# Recognition of a Methylococcaceae plasmid stabilization protein by an antibody Fv

The surface covered by the antibody ran across the target's strands, neighbouring helices, an acidic loop and the C-terminal tail. The target was a plasmid stabilization system protein from Methylococcaceae, possibly a single domain of it. All structures and binding outcomes described here were computed, and none came from an assay.

Target sequence: MKHYQIVILPDAEQDLEASYLYIKEDSPKNALNWYQEIYSKIQKLSSLPLRCPLAPENDYFEEEIRHLIVKNYRVLFTINNDMVYILHARHGHQQWIKPQPPTT

Starting Fv: VH: QVQLQQSGAELVRPGTSVKVSCKASGYFFQFFLMEWIKQRPGQGLEWIGVIQPNNGYINYNEKFRVKATLTADKSSSTAYMQLSSLTSDDSAVYFCARVTNGYWGQGTLVTVSA VL: DIVMTQAAPSVPVTPGESVSISCRSSKSLLDGKGDLDLFWFLQRPGQSPQVLIYRTSYRFSGVPDRFSGSGSGTAFTLRISRVEAEDVGVYYCMQSFQSPWTFGSGTRLEIK

Modelled complex:
């Protein structure tokens, strides 16, 4: 079985930290449990990531974007060779924000 | 704040081994890859390999497969790299890093001298 | 292994001017799905490398907008406009398209 390296990109790390801090304001215990669960599920994408469905956001990107759903959060990712790039983690029903245009 | 604090400089003799440590703080250590990078004086950067601390998965650059051994201790949030059968070619600064996220240790100078 | 080539070992520049640093890969980094696999780093003297650009063209947080990246396939460019003295150092490209991840040989930016 092919093993994929999980690369959590900066925007995704920022999304995850923001959600953690938001939950922590109400319940530090729930935030920790959420953090551990979502990262654990992300790490499981090292196996069979192609089984996750395509995300609605594909219309906005050149990449083939898939998503993993953990509770009320959608983890957006794409697969390139041996890498799974984690692009964002959004609360359910949030629209994908298009990537910032190339730098000037 | 994410910090990667590496062990101090090593002066060692040829044929021996050395173990460099990298203590992580400010994030959940077990969920992020830890990478090791070699830089010889006045030379470029070489990727040694990567370890996934949550399950111990390791992917070595084949050039370093025999030279380097990567390990991680989740309970202390510390990654280790052991270099074996040291020669003068192993004299370098070694970094631990979360390369794609921009977090680098300060580097550990290893000097192999007769 | 993918060889990353930075043909210029150094590039002199006058402060306030613009400069481009080139990087070529021995294999196309284009996988039909985008430009995820190319990074640029700056290593200032005595320091650890710092990320400037990820995904070929996206600036890392805190990186001034005078740094920009472009390219696709096998050819990539880092452009630095209005060069300042603090930009002195060695610039490396790196590919994450496949293991082992490999760096270019570096291009030293020097003030004339």
């Amino acid at each position: 079985m092919k093993h994929y390296q999980i690369v959590i990109l900066p925007d995704a790390e920022q999304d995850l930290e923001a959600s953690y801090l938001y939950i922590k304001e109400d319940s530090p215990k729930n935030a920790l449990n959420w953090y551990q669960e979502i990262y654990s599920k992300i790490q499981k994408l090292s196996s069979l990531p192609l089984r996750c469905p395509l995300a609605p956001e594909n219309d906005y990107f050149e990449e083939e974007i898939r998503h993993l759903i953990v509770k009320n959060y959608r983890v957006l990712f794409t697969i390139n060779n041996d890498m799974v790039y984690i692009l964002h983690a959004r609360h359910g029903h949030q629209q994908w924000i298009k990537p910032q245009p190339p730098t000037t | 704040q994410v910090q990667l604090q590496q062990s101090g400089a090593e002066l060692v003799r040829p044929g021996t081994s050395v173990k460099v440590s990298c203590k992580a703080s400010g994030y959940f250590f077990q969920f992020f890859l830890m990478e090791w990078i070699k830089q010889r004086p006045g030379q470029g950067l070489e990727w040694i390999g990567v370890i996934q601390p949550n399950n111990g998965y390791i992917n070595y650059n084949e050039k370093f497969r025999v030279k380097a051994t990567l390990t991680a201790d989740k309970s202390s949030s510390t990654a280790y790299m052991q270099l074996s059968s040291l020669t003068s070619d192993d004299s370098a600064v070694y970094f631990c890093a979360r390369v794609t996220n921009g977090y680098w240790g300060q580097g550990t100078l290893v000097t192999v001298s007769a | 292994d993918i060889v990353m080539t930075q043909a210029a070992p150094s590039v002199p520049v006058t402060p306030g001017e613009s400069v481009s640093i080139s990087c070529r890969s021995s294999k196309s980094l284009l996988d039909g799905k985008g430009d995820l696999d190319l990074f640029w780093f700056l290593q200032r003297p005595g320091q650890s490398p710092q990320v400037l650009i990820y995904r070929t063209s996206y600036r890392f947080s805190g990186v001034p907008d005078r740094f920009s990246g472009s390219g696709s396939g096998t050819a990539f460019t880092l452009r630095i406009s209005r060069v300042e003295a603090e930009d002195v150092g060695v610039y490396y490209c790196m590919q994450s398209f496949q293991s082992p991840w490999t760096f270019g040989s570096g291009t030293r930016l020097e003030i004339k």

Numbering is sequential along each chain. Binder residues are marked VH or VL, and unmarked residues belong to the target. Each mutant was built from and compared with the working design, the best up to that point.

## VL Y54I

Framework residue VL Y54 lay against P10 and hydrogen-bonded to D11. Putting isoleucine there was predicted to leave binding about the same, so the starting Fv remained the working design. Isoleucine kept the P10 contact without the hydrogen bond, suggesting that nonpolar contact mattered more here.

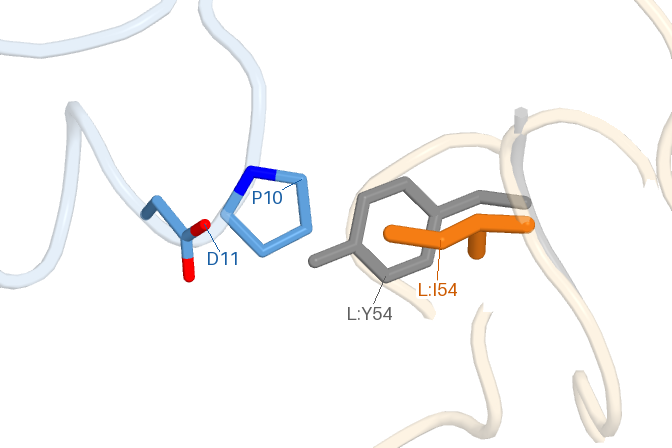
VL Y54I beside P10 and D11, with the old side chain gray, the new one orange and target residues blue. Here and below, any dashes link polar atoms that lie close in one sampled model; some don't hold up in repeat predictions, and the text doesn't count them.

## VL S96K

VL S96, in CDR-L3, made two hydrogen bonds to Y85, one through its backbone. When lysine was introduced, the model showed looser binding, and the edit was dropped. Only the backbone bond survived, and VL W101 lost contact with V7. A long, charged side chain probably fitted poorly where a small hydroxyl had served.

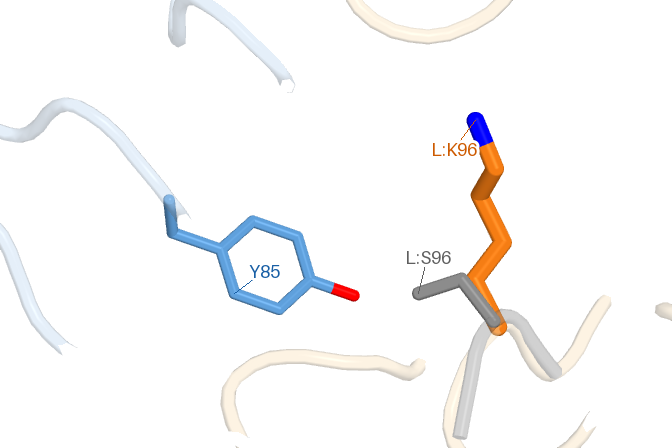
VL S96K with target Y85.

## VL G32R/G34S

In CDR-L1, VL G32 had no stable contact and VL G34 only grazed E62. With arginine and serine in their places, the predicted association improved, and this mutant became the working design.

VL R32 formed a salt bridge with E64, which VL K33 relinquished, and hydrogen-bonded to the I79 backbone. VL S34 rested against E63. A cation and a hydroxyl plausibly suited this acidic loop, though their contributions were not separated.

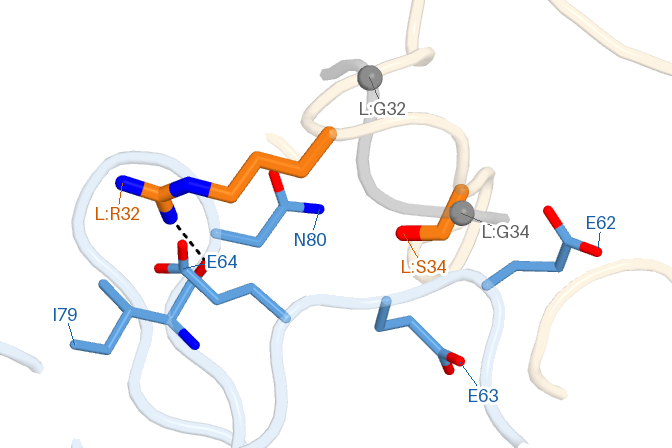
VL G32R/G34S with E62, E63, E64, I79 and N80.

## VH F31Y and VL R32D/R55S

VH F31 touched Y39 and bonded through its backbone to Q43. VL R32 paired with E64, while VL R55 paired with E63 and touched L9. The combination impaired predicted binding and was set aside.

VH Y31 added contacts with Y35 and Q36, but both salt bridges vanished. Removing two cations and placing aspartate beside glutamates was the likely cost, although no edit was isolated.

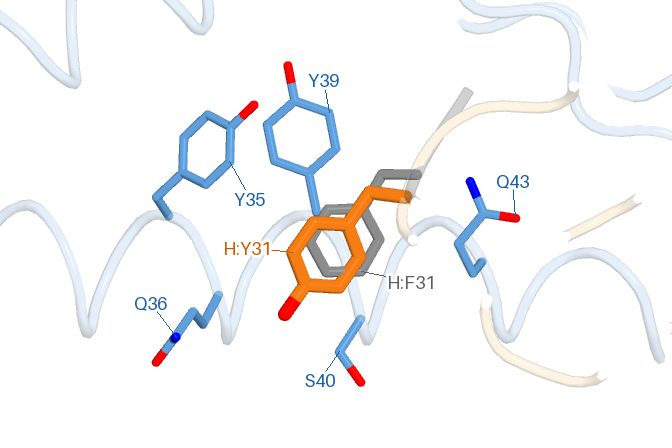
VH F31Y with Y35, Q36, Y39, S40 and Q43.

## VH F28Y and VL S96F

VH F28 sat against L32 and Y35 on a helix, and VL S96 held Y85. This mutant was predicted to bind less well than the working design and was not kept.

VH Y28 retained only Y35. VL F96 reached M83 but lost both bonds to Y85, and VL W101 again left V7, as though bulk at VL 96 disturbed it.

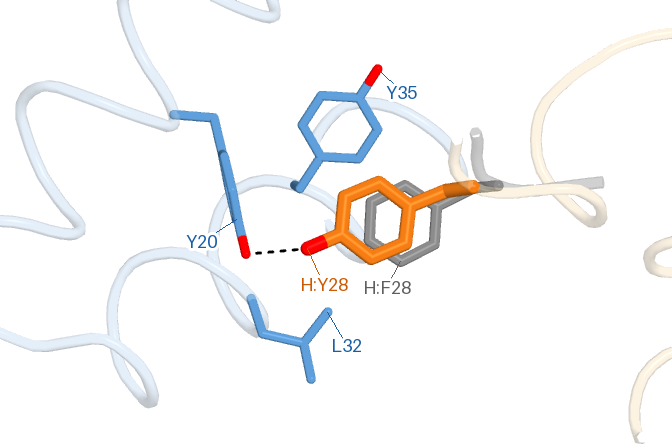
VH F28Y with Y20, L32 and Y35.

## VL S57T/Y58S/S96Y

In CDR-L2, VL S57 brushed P102 and T103, and VL Y58 hydrogen-bonded to the Q100 backbone. VL S96 was still bonded to Y85. Adding these edits was expected to weaken binding, and they were discarded.

Neither new CDR-L2 residue held the tail. VL Y96 touched M83 and kept only the backbone bond to Y85, while VL W101 lost V7 once more. Either site could have been responsible.

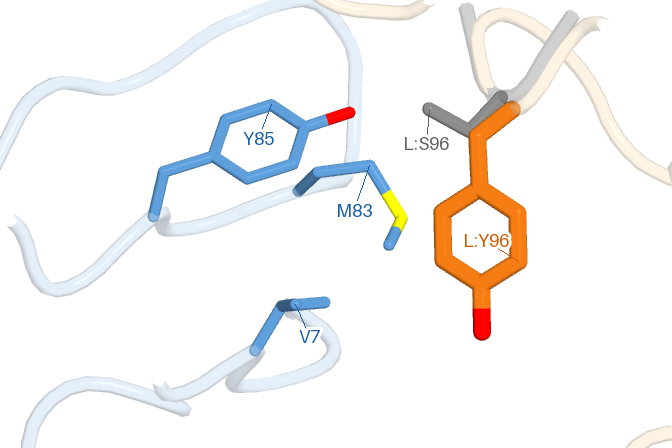
VL S96Y with V7, M83 and Y85.

## VH N55D

VH N55, in CDR-H2, had no lasting contact. On introducing aspartate, modelled binding stayed steady, and the working design stood. The carboxylate only skimmed H3 and S46, apparently too lightly to matter.

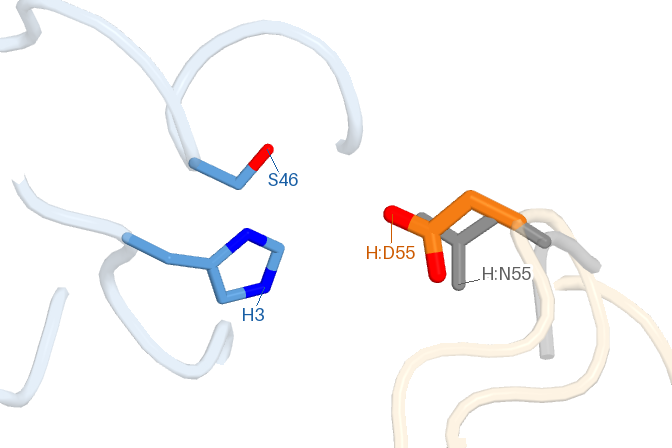
VH N55D with H3 and S46.

## VH F32I and VL W101Y

VH F32 bridged I8, E13 and Y39, while VL W101 covered V7 and M83. With both replaced, the predicted association deteriorated sharply, and the mutant was rejected.

VH I32 reached only Y39. VL Y101 kept M83 and hydrogen-bonded to Q5 but lost V7. Shrinking two central aromatic residues probably left nonpolar surface poorly covered.

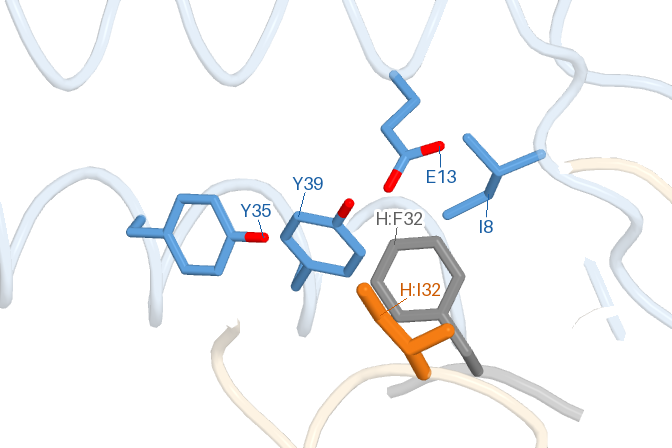
VH F32I with I8, E13, Y35 and Y39.

## VL W101H

Here VL W101, the CDR-L3 partner of V7 and M83, was changed alone. Histidine impaired computed binding and was not retained. It made no consistent contact with the target. Like tyrosine, this smaller ring seemed unable to span both strand residues as the indole had.

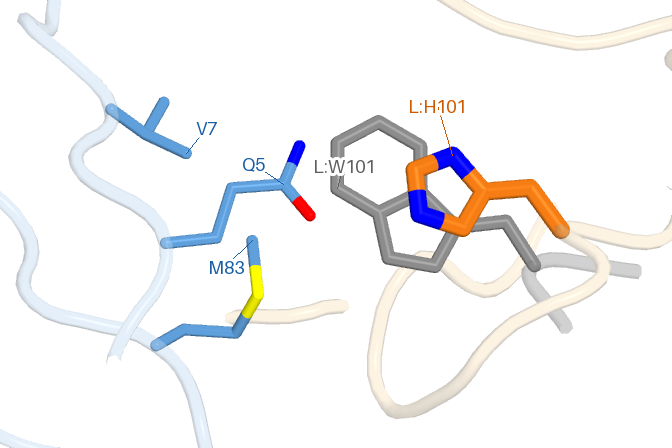
VL W101H with Q5, V7 and M83.

## VH V50I and VL Y54F

VH V50 scarcely reached Q5, and VL Y54 rested on P10. The mutant's predicted binding fell below that of the working design, which was retained. VH I50 now pressed against Q5 and VL F54 still met P10, so the contacts did not explain the decline.

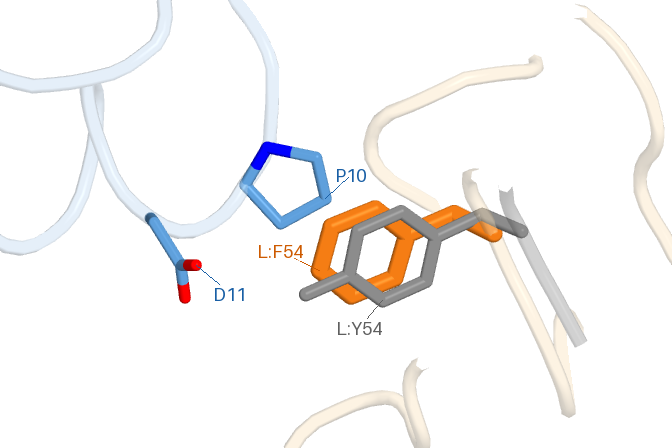
VL Y54F with P10 and D11.

## VL Y54D

VL Y54 still leaned on P10, near the start of a helix. Aspartate there was predicted to make binding far weaker and was discarded.

It hardly reached P10, and neighbouring VL R55 lost its salt bridge to E63. Since isoleucine had been tolerated, the likely faults were lost nonpolar contact and a negative charge near D11.

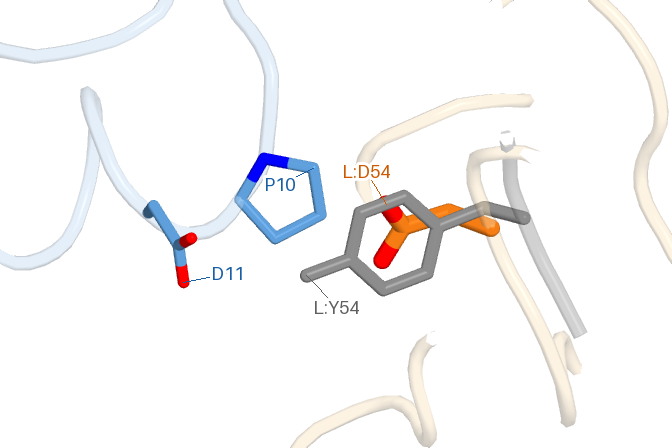
VL Y54D with P10 and D11.

## VH F28Y/F31H and VL F60V

VH F28 touched L32 and Y35, VH F31 met Y39 and Q43, and VL F60 lay against P10. When these edits were introduced, modelled binding loosened, and none was carried forward.

VH H31 preserved its predecessor's contacts, but VH Y28 again lost L32 and VL V60 fell short of P10. Reduced nonpolar contact was a plausible cause.

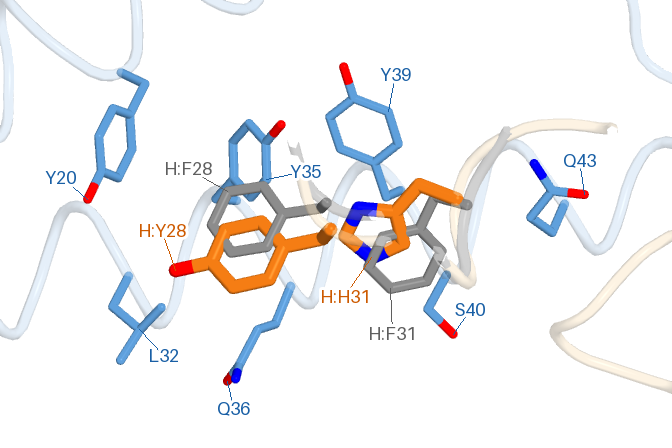
VH F28Y/F31H with Y20, L32, Y35, Q36, Y39, S40 and Q43.

## VH N54F

VH N54, in CDR-H2, had no regular partner on the target. With phenylalanine there, the predicted association improved, giving a new working design. The ring settled against S40 and Q43, probably burying helix surface that asparagine had left open. Even polar residues offer carbon atoms for a ring to cover.

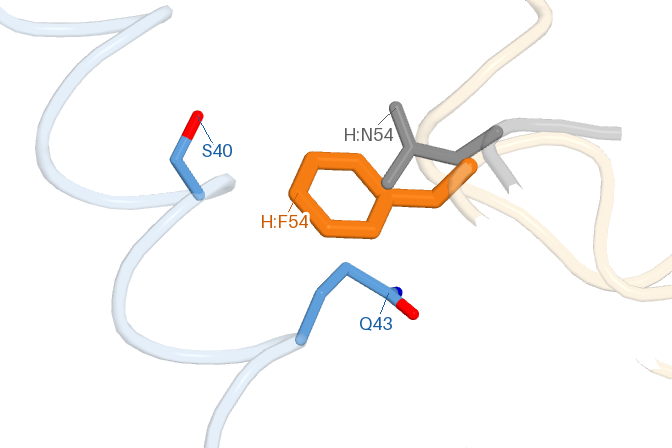
VH N54F with S40 and Q43.

## VH T100I

VH T100, in CDR-H3, rested on V7. Isoleucine did not appreciably move predicted binding and was not adopted. It touched the same valine and found no further partner, suggesting that either branched side chain sufficed.

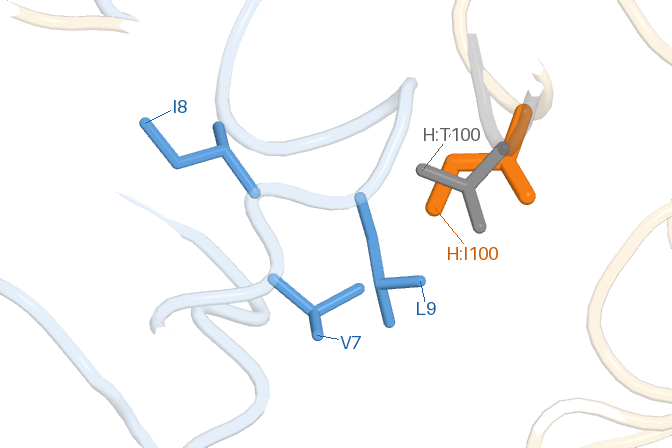
VH T100I with V7, I8 and L9.

## VH F31Y/N55D and VL L36I

VH F31 now contacted Y35, Q36, Y39 and S40, with its backbone bonded to Q43. VH N55 grazed H3 and S46, and VL L36 touched Y85. This mutant was predicted to bind better than the working design and replaced it.

VH Y31 kept Y35, Y39 and the backbone bond. VH D55 hydrogen-bonded to H3, and VL I36 reached L9 as well as Y85. Nearby, VH L33 gained V7, and VH Q52 exchanged Q43 for the I6 backbone. The gain may have reflected a better fit along the N-terminal strand, but no single edit could be credited. VH N55D had earlier been neutral alone, and VH F31Y had appeared in a mutant predicted to be weaker.

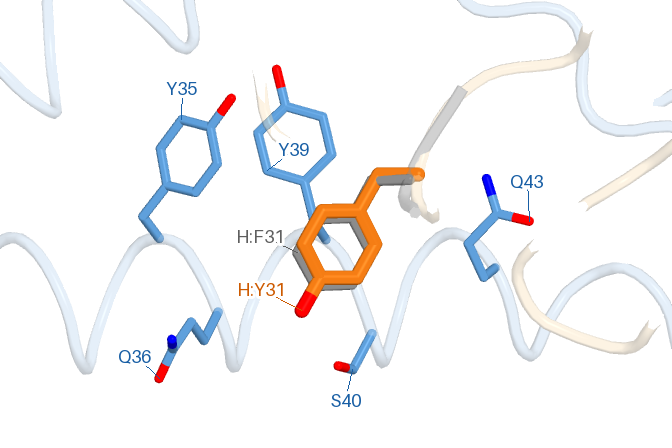
VH F31Y with Y35, Q36, Y39, S40 and Q43.

## VL D31N

VL D31, in CDR-L1, lay against N80. Substituting asparagine was expected to make little difference to binding, and the working design was kept. The amide held the same contact, implying that the charge was dispensable.

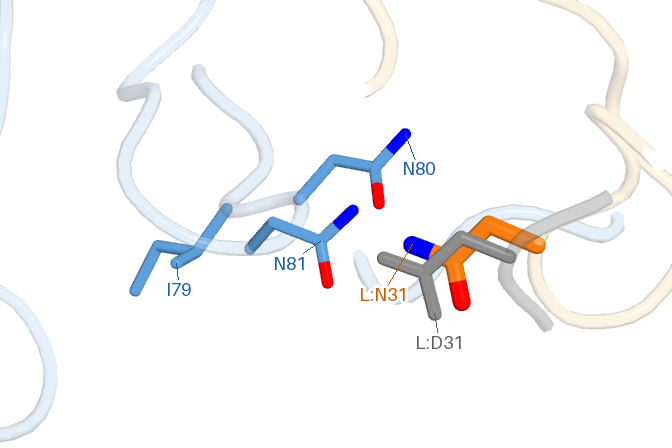
VL D31N with I79, N80 and N81.

## The final design

The best design carried VH F31Y/N54F/N55D and VL G32R/G34S/L36I. It was predicted to bind far better than the starting Fv, and its interface was modelled with confidence.

Final Fv: VH: QVQLQQSGAELVRPGTSVKVSCKASGYFFQYFLMEWIKQRPGQGLEWIGVIQPFDGYINYNEKFRVKATLTADKSSSTAYMQLSSLTSDDSAVYFCARVTNGYWGQGTLVTVSA VL: DIVMTQAAPSVPVTPGESVSISCRSSKSLLDRKSDIDLFWFLQRPGQSPQVLIYRTSYRFSGVPDRFSGSGSGTAFTLRISRVEAEDVGVYYCMQSFQSPWTFGSGTRLEIK

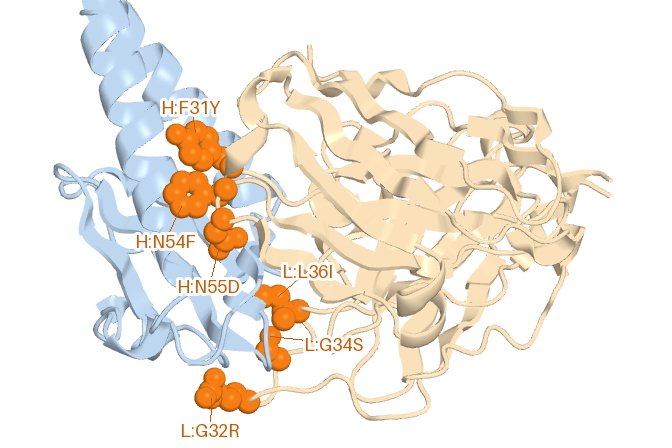
The whole final complex, with the target pale blue, the binder pale orange and side chains that differ from the start as orange spheres.

## What the target asked of a binder

The predictions favored large aromatic side chains at the centre: VL W101 over V7 and M83, and VH F32 across I8, E13 and Y39. Along the adjoining helix, they favored phenylalanine at VH 28 and VH 54, with a ring at VH 31. P10 called for nonpolar cover, supplied by VL F60 and by tyrosine or isoleucine at VL 54.

Acidic residues were met by cations, with VL R32 at E64, VL R55 at E63 and VH R98 at E13, the last never varied. Y85 was best served by a small hydrogen-bonding serine at VL 96, alongside VL D37 and VL I36. Conservative changes at VH 100 and VL 31 were tolerated.

The models argued against bulk at VL 96, smaller replacements for the central aromatics, and aspartate facing D11 or the glutamate loop. They favored keeping that core while giving idle loop positions side chains that complemented the nearby surface.